Engineer: The target is a DUF3421 domain-containing protein from Cryptosporangium, possibly just one domain of it: MAYRWVRATKGSVPPNAAPHGRESDGKPLWVCRAAINGGLYPGKVRPAFGAANVGWNSSEIKVAEYEVLADAGRWTTASGGDIPDDAEPFGREGDGERLYVVRAVLNGGQHLGYLRPGLRAALVPWGGRNLEVRSYQVLTVATRRPVADVLPAAVSGVDLPTFTPAPGATVSERTHRPAW

The starting antibody Fv, with heavy (H:) and light (L:) chains each numbered sequentially and target residues left unprefixed, is: VH: QVQLQESGPGLVKPSETLSLTCTVSGGSISTSGRRWGWIRQPPGKGLEWIGSILVSGSTDYNPSLKSRVTISVDTSKNQFSLKMNSMTAADTAVYYCARATIYKPESPFKLGTWVFDYWGQGTLVTVSS VL: QSALTQPPSVSGAPGQRVAISCTGSSANIGPDVDVHWYQQLPRTAPKLLIYGNSKRPSGVPDRFSGSQSGTSASLVITGLQPEDEADYFCQSSGSNFEGSVFGTGTKVTVL

This is the structural model for those sequences.
């Protein structure tokens, strides 16, 4: 079965959507994806952003219209540009390359971004930049999700999985620079 | 108009490696939004996608063939190539090269799918001892 | 998962309507995954016939039409002509949007 992606705008998040990330202060973050210049880029949203925050080239871009991942996701740990065999793409660059949703520990939080095949690191928007992170988790194929669990407390009290970076992982402020 | 032409041997011995090249004319292999692919068709049977490559080097392969297939691109010659190891009689087929173009639906939230809009004439490869 | 299902053959008299189904999993055919169709005349390479479920390239007559609903797609030929005798293949994405997958193929016979 497929993950459910729900149209949203201006920071809104669908009721009962499962958060998948967390700011350093514990505020939840949701997976989103937004269109830029013919591509579709995974990123992060929460109500206070007023927009989807997605990485594009070297920058963190705000986009007013986006889709939010409504379902709880499955994640597989990877590093160094590796894409797990069970990964499912949910984005695409303007040149046609598929993009995978990632989450990574960054600056004390668990933030959301994407991975492009061929890079040696994931790309995570943070602080106005699109940052390279070498240790991450990748969103994998959906399993059947229960429909019935519409608990509002899941938004405020959700225990997010702890993500531990692989040995040698970098969380530095290295900004992605496009090849060429 | 873009034209594609397969070249390579028509006969391969069992266990050996097939090597085919596709020459692209009337357009650049480096055009954005294009994959360059190989499809095969055993005599009297259907089409089987082998794999494809973006000019950046990113490949996709049919999972059933992935362990023995390599696709590469040479932008200086406007060509892309197929290598398939460990050939058997079951690999006897017409091999086509083809251009795939990303079809972007009107919705910006759909990923798009690849459509094969130009095909070579095909070349028969027979695997025989 | 490795191929989309099509009937092996369909037939019709000149002027009649024939329909070819293409059935896949929700990963291969659905609201987010478009289906393309190819015509293969005898001893020739396939040629793009329909793309994006229902769109015709330049030069394809309007008697060819396509549609998609649920996990199925359909190619319809109205006003069947002798030159329509060919094999027809559908094609979509592979599982997890990895690669491409073709249908099993349908031979159209004009009686």
């Amino acid at each position: 079965m497929a993950y459910r992606w729900v149209r949203a705008t201006k920071g809104s998040v669908p009721p009962n959507a499962a958060p998948h990330g967390r700011e350093s202060d514990g505020k939840p973050l949701w997976v989103c994806r937004a269109a830029i210049n013919g591509g579709l880029y995974p990123g992060k949203v929460r109500p206070a952003f007023g927009a989807a925050n997605v990485g594009w080239n070297s920058s963190e871009i705000k986009v007013a219209e986006y889709e939010v991942l409504a379902d709880a996701g499955r994640w597989t740990t990877a590093s160094g540009g590796d894409i797990p065999d069970d990964a499912e793409p949910f984005g695409r660059e303007g040149d046609g390359e598929r993009l995978y949703v990632v989450r990574a520990v960054l600056n004390g939080g668990q933030h959301l971004g994407y991975l492009r095949p061929g890079l040696r690191a994931a790309l995570v928007p943070w602080g106005g930049r699109n940052l390279e992170v070498r240790s991450y988790q990748v969103l994998t194929v959906a399993t059947r999700r229960p429909v019935a669990d519409v608990l509002p407390a899941a938004v405020s009290g959700v225990d997010l999985p702890t993500f531990t970076p692989a040995p040698g992982a970098t969380v530095s402020e290295r900004t992605h620079r496009p090849a060429w | 108009q873009v034209q594609l032409q397969e070249s390579g041997p028509g006969l391969v011995k069992p266990s050996e490696t097939l090597s085919l090249t596709c020459t692209v004319s009337g357009g650049s292999i480096s055009t954005s939004g294009r994959r360059w692919g190989w499809i095969r068709q055993p005599p009297g049977k259907g089409l089987e996608w082998i794999g494809s490559i973006l000019v950046s080097g990113s490949t996709d392969y049919n999972p059933s063939l992935k362990s023995r297939v390599t696709i590469s691109v040479d932008t200086s010659k406007n060509q892309f190539s197929l290598k398939m190891n460990s050939m058997t009689a079951a690999d006897t087929a017409v091999y086509y090269c083809a251009r795939a173009t990303i079809y972007k639906p009107e919705s910006p939230f759909k990923l798009g799918t690849w459509v094969f809009d130009y095909w070579g004439q095909g070349t028969l490869v027979t695997v025989s001892s | 998962q490795s191929a989309l299902t099509q009937p092996p053959s369909v037939s019709g008299a000149p002027g009649q309507r024939v329909a070819i189904s293409c059935t896949g999993s929700s990963a291969n055919i659905g609201p987010d995954v478009d289906v393309h169709w190819y015509q293969q005349l005898p001893r020739t390479a396939p040629k793009l016939l329909i793309y994006g479920n229902s769109k015709r390239p330049s030069g394809v007559p309007d008697r060819f039409s396509g549609s998609q609903s649920g996990t199925s797609a359909s190619l319809v030929i109205t006003g069947l002509q002798p030159e329509d005798e060919a094999d027809y293949f559908c094609q979509s994405s592979g599982s997890n949007f990895e690669g491409s997958v073709f249908g099993t193929g349908t031979k159209v016979t004009v009686l």

Analyst: Every structure and binding outcome here is computed, not measured.

Engineer: H:K104, in CDR-H3, grazes G38 and G94. Quick sanity check on H:K104R: predicted gain, loss, or wash?

Analyst: Gain. Arginine hydrogen-bonds to the G38 backbone, despite lying near the positive R92. Its longer reach and extra donors probably suit this loop. We carry it forward.

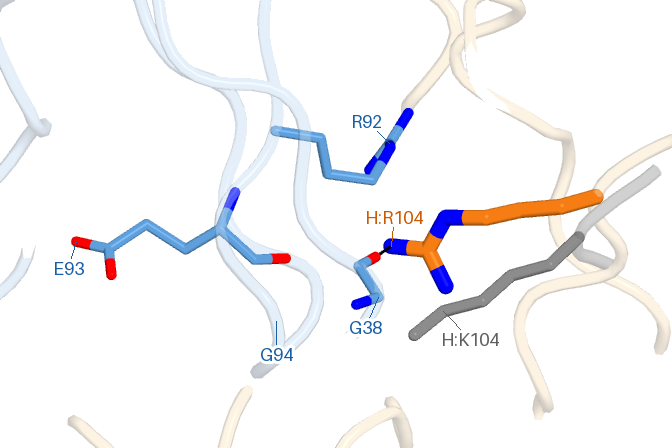
H:K104R near G38, R92 and G94, with the old side chain gray, the new one orange and target residues blue. The close-ups each come from a single predicted structure, whose polar contacts are dashed; some don't hold up in repeat predictions, and the text doesn't count them.

Engineer: L:N96, in CDR-L3, brushes P89 and R98. Statement: L:N96D would impair predicted recognition. True?

Analyst: True, severely. No reliable pose emerges. Aspartate might seem to suit R98, and the faint original contacts don't explain the loss.

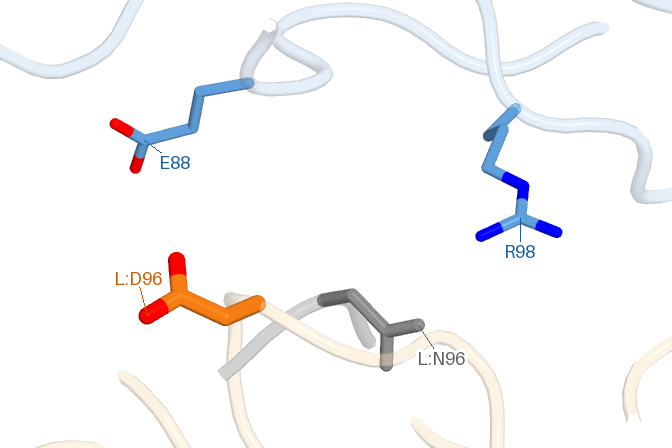
L:N96D overlaid on the earlier pose, near E88 and R98.

Engineer: H:F109, in CDR-H3, rests against R7, L40, Y66 and E67. Would H:F109I be a stronger or weaker candidate?

Analyst: Much weaker, the prediction says, with no settled placement. Branched isoleucine probably cannot cover that patch as a flat ring does.

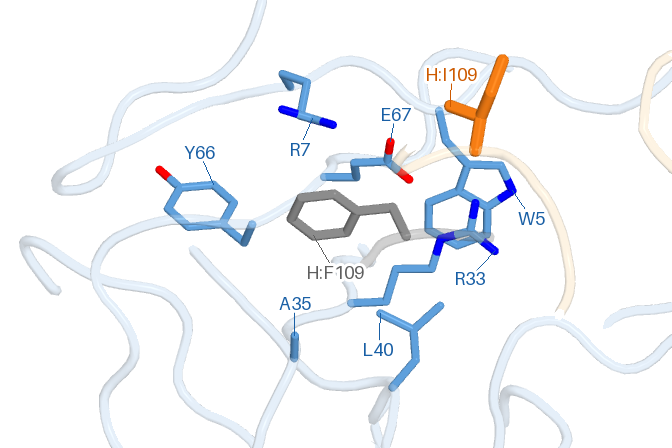
H:F109I overlaid on the earlier pose, near R7, L40, Y66 and E67.

Engineer: H:S32 hydrogen-bonds to the G94 backbone. H:L111 lies against F90 and G91, and both its backbone and that of L:F97 bond to R92. Predicted gain, loss or no change from H:S32L/H:L111G/L:F97I?

Analyst: A large loss, leaving no dependable pose. Removing a hydroxyl and hydrophobic bulk could both hurt, but their effects can't be separated.

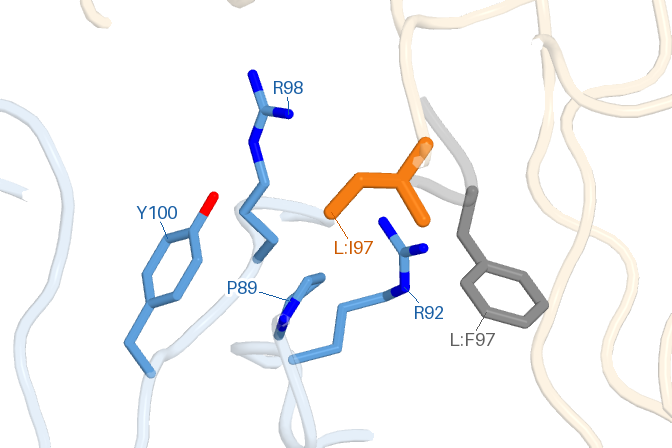
L:F97I overlaid on the earlier pose, near P89, R92 and R98.

Engineer: H:I102, in CDR-H3, leans on R92. Would ordering H:I102L give me a better predicted binder?

Analyst: No, an equivalent one. Leucine leans on R92 too, so either branching pattern seems to fit. The best design so far still has only H:K104R.

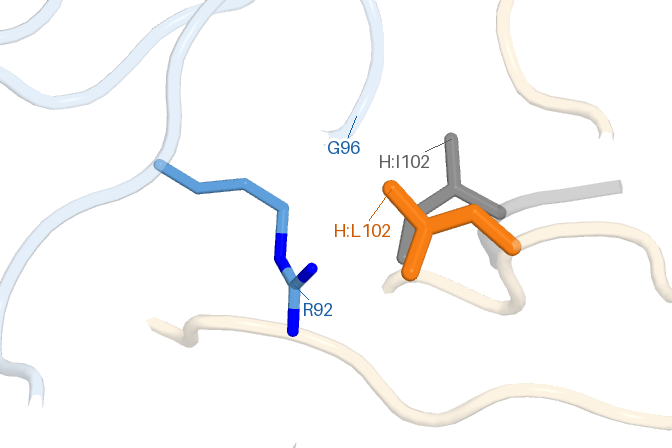
H:I102L beside R92 and G96.

Engineer: H:S56, in CDR-H2, hydrogen-bonds to R116, H:I102 meets R92, and L:D34 has no lasting target contact. Quick check on H:S56P/H:I102L/L:D34F: predicted gain, loss, or wash?

Analyst: Gain. H:P56 bonds to R116 through its backbone, H:L102 stays against R92, and L:F34 makes no lasting contact. H:S58 adds hydrogen bonds to E97 and R98, and H:R104 adds one to the G94 backbone while easing away from R92. H:S107 loses its bond to R7. Proline may steady CDR-H2, but no single change can claim the credit. All three join H:K104R in the best design so far.

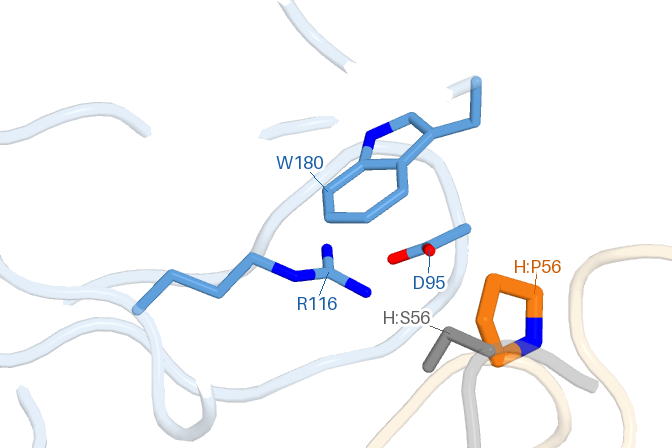
H:S56P near D95, R116 and W180.

Engineer: H:R35 now has no persistent target contact, H:G57 skims E97 and R116, and H:F109 covers its patch around Y66. Statement: H:R35G/H:G57D/H:F109I would impair predicted recognition. True?

Analyst: True, badly, and the pose is unresolved. H:F109I was already damaging alone, so this says little about the other two.

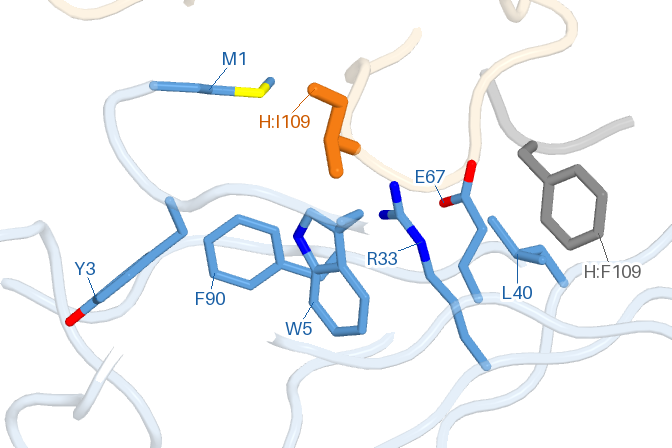
H:F109I overlaid on the earlier pose, near R33, L40, E67 and F90.

Engineer: H:D60, in CDR-H2, forms a salt bridge with R98. H:L102 presses on R92, which L:F97 now only grazes. Is H:D60W/H:L102Y/L:F97I a stronger or weaker candidate?

Analyst: Far weaker, as modelled, and the pose shifts. H:W60 merely brushes Y100. H:Y102 bonds to R92 and lies against D95 and G96, while L:I97 meets P89. Other hydrogen bonds appear, but the salt bridge goes, along with H:L54's packing and the H:P56 and H:S58 backbone bonds. The new contacts apparently cannot replace that CDR-H2 grip.

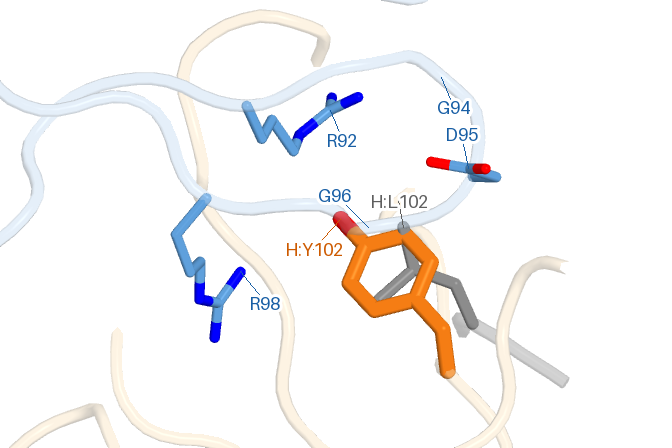
H:L102Y near R92, D95 and G96.

Engineer: H:W114, in CDR-H3, sits against G96. Expected gain, loss or no change from H:W114K?

Analyst: A heavy loss, with no convincing pose. Glycine leaves the backbone exposed for a broad ring to cover. Lysine probably fits poorly and brings positive charge near R92.

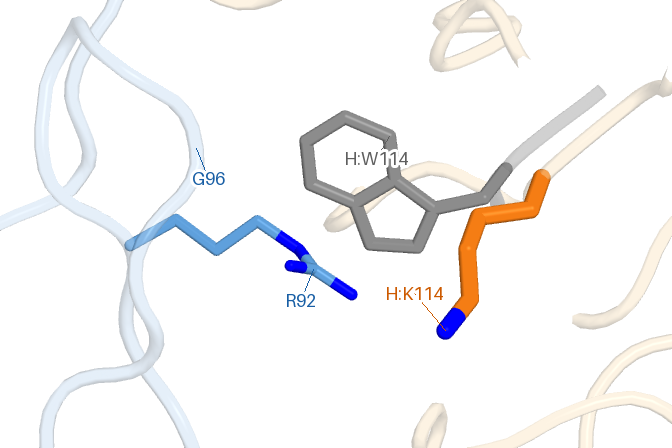
H:W114K beside R92 and G96.

Engineer: H:R35, in CDR-H1, paired with E97 in the starting design, though it no longer holds a contact. Would ordering H:R35S give me a better predicted binder?

Analyst: No, a much worse one. Serine holds no contact either. H:T59 gains a backbone bond to R98, but H:P56 and H:S58 lose theirs to R116 and E97. Arginine may support CDR-H2 indirectly.

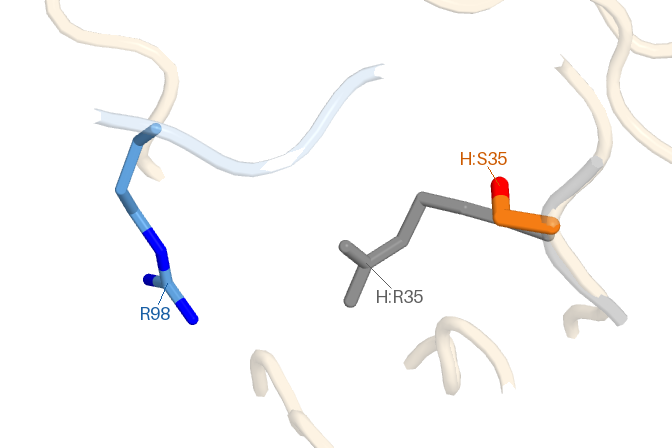
H:R35S with target residue R98.

Engineer: H:P108 rests on A35, H:F109 spans R7, L40, Y66 and E67, and L:F97 skims R92. Sanity check on H:P108L/H:F109V/L:F97N: predicted gain, loss, or wash?

Analyst: Loss. H:L108 spreads over A34, A35, Y66 and E67, but H:V109 only grazes R7 and E67, and L:N97 brushes R92 and R98. The bonds from H:R104 to G94 and H:G112 to R92 disappear. Leucine may partly stand in for the missing ring, though that isn't isolated.

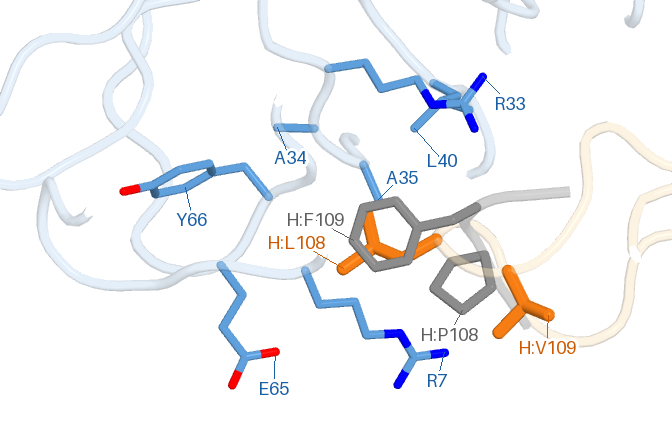
H:P108L/H:F109V near R7, A34, A35 and Y66.

Engineer: H:L54, in CDR-H2, lies against E97. Statement: H:L54N would impair predicted recognition. True?

Analyst: True. Asparagine hydrogen-bonds to E97, yet the H:P56 and H:S58 backbone bonds vanish. Leucine's shape probably positions the loop, which matters more than one polar contact.

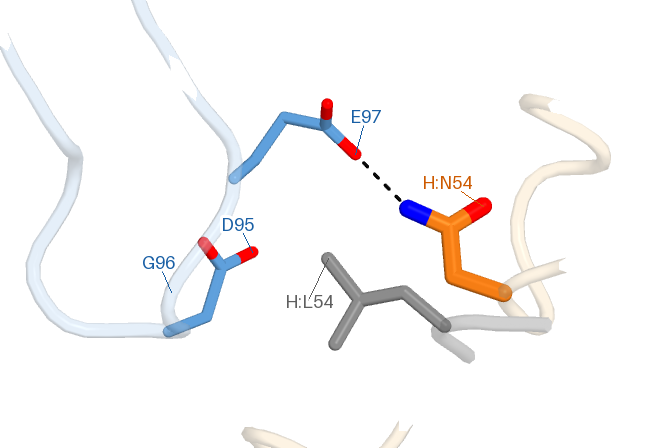
H:L54N near D95, G96 and E97.

Engineer: H:R104 bonds to the backbones of G38 and G94. Would H:R104N be a stronger or weaker candidate?

Analyst: It is predicted to be far weaker. Asparagine scarcely reaches G38, and H:G112 loses its bond to R92, although L:F97 settles against P89. Together with the lysine result, this suggests that both length and the guanidinium group matter.

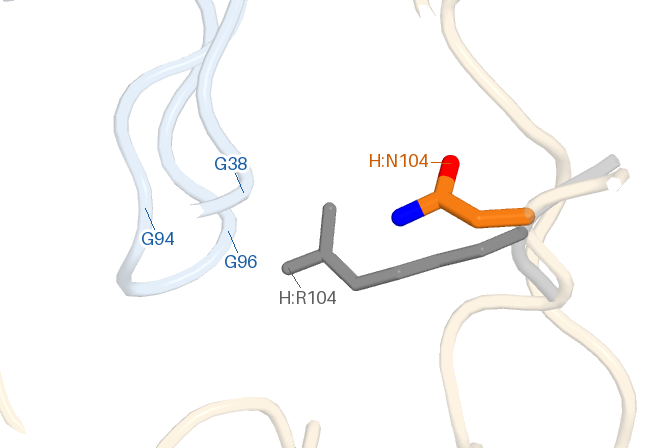
H:R104N near G38, G94 and G96.

Engineer: H:S58 hydrogen-bonds to E97 and R98, using its backbone as well for E97. Predicted gain, loss or no change from H:S58I?

Analyst: A steep loss, without a trustworthy pose. Isoleucine removes the hydroxyl and likely crowds this charged spot.

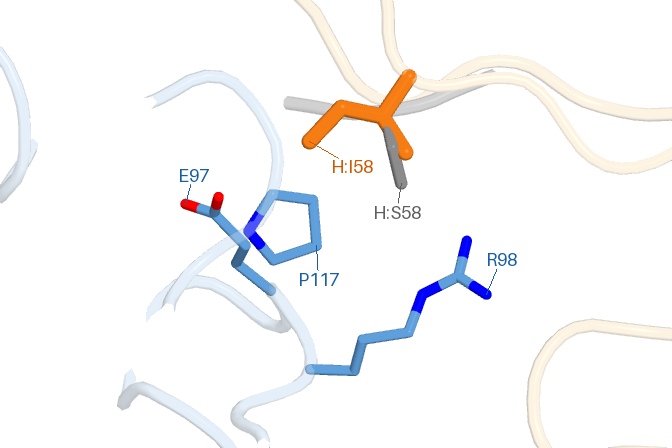
H:S58I near E97, R98 and P117.

Engineer: H:G33, in CDR-H1, bonds backbone to backbone with D95. H:P56 holds R116, and H:S58 holds E97 and R98. Would ordering H:G33P/H:P56L/H:S58G give me a better predicted binder?

Analyst: No, a far worse one, with no clear placement. Proline restricts the backbone, leucine frees it, and glycine lacks serine's hydroxyl. Any of these could contribute.

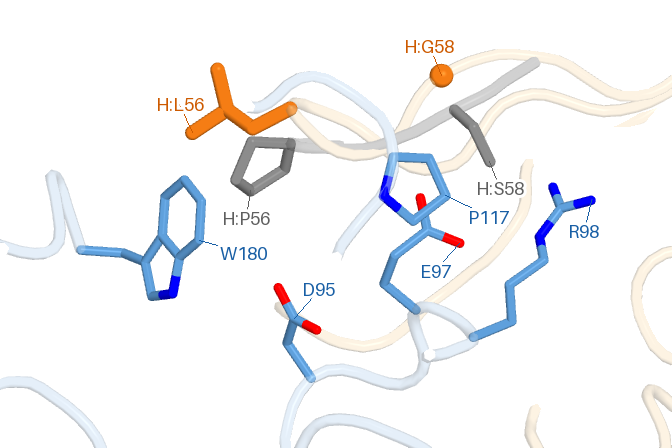
H:S58G/H:P56L overlaid on the earlier pose, near D95, E97 and R98.

Engineer: H:L111, in CDR-H3, nestles against F90, G91 and R92, with a backbone bond to R92. Quick check on H:L111P: predicted gain, loss, or wash?

Analyst: A large loss, and no stable pose is found. Proline shortens the hydrophobic reach and probably distorts the backbone beside R92.

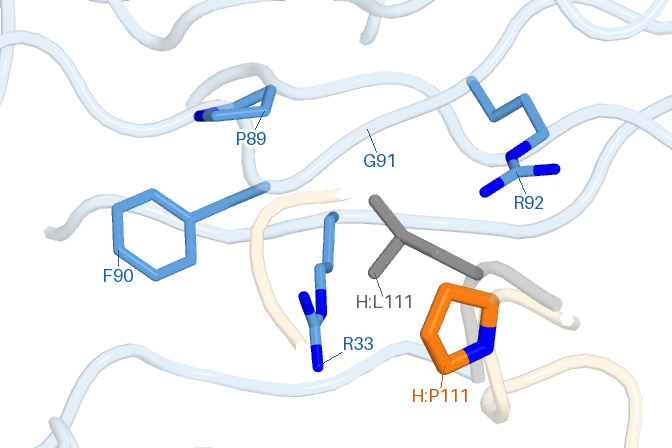
H:L111P near F90, G91 and R92.

Engineer: Which design comes out best, and what does this target want?

Analyst: The best carries H:S56P/H:I102L/H:K104R/L:D34F. It is predicted to bind far better than the start, with moderate confidence in the interface: VH: QVQLQESGPGLVKPSETLSLTCTVSGGSISTSGRRWGWIRQPPGKGLEWIGSILVPGSTDYNPSLKSRVTISVDTSKNQFSLKMNSMTAADTAVYYCARATLYRPESPFKLGTWVFDYWGQGTLVTVSS VL: QSALTQPPSVSGAPGQRVAISCTGSSANIGPDVFVHWYQQLPRTAPKLLIYGNSKRPSGVPDRFSGSQSGTSASLVITGLQPEDEADYFCQSSGSNFEGSVFGTGTKVTVL

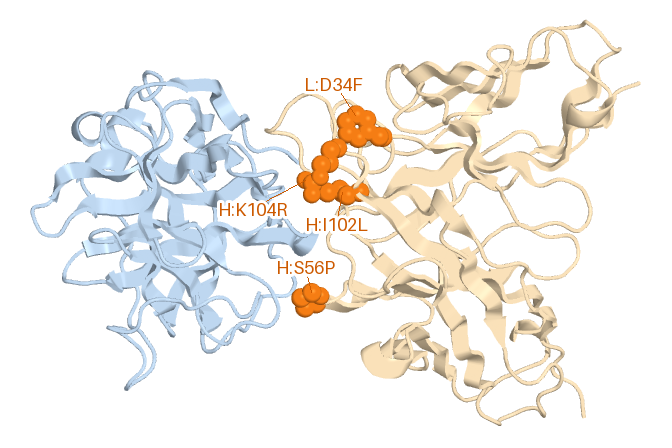
The final complex, with the target pale blue, the binder pale orange and changed side chains as orange spheres.

Analyst: The predictions favor a heavy-chain grip along F90 to R98. In CDR-H3, they favor aromatic rings at H:F109, against the Y66 patch, and H:W114, over G96. They also favor leucine at H:L111, leucine or isoleucine at H:102 against R92, and a long arginine at H:104 for the G38 and G94 backbones.

In CDR-H2, they favor hydrophobic H:L54 and small, polar H:S58 at E97. The best design also has acidic H:D60 at R98 and H:P56 at R116, though neither is changed alone.

They argue against replacing the rings with smaller or charged side chains, shortening H:R104, adding hydrophobic bulk at H:58, or putting proline at H:111. H:R35 and L:N96 are also best kept, despite making little direct contact.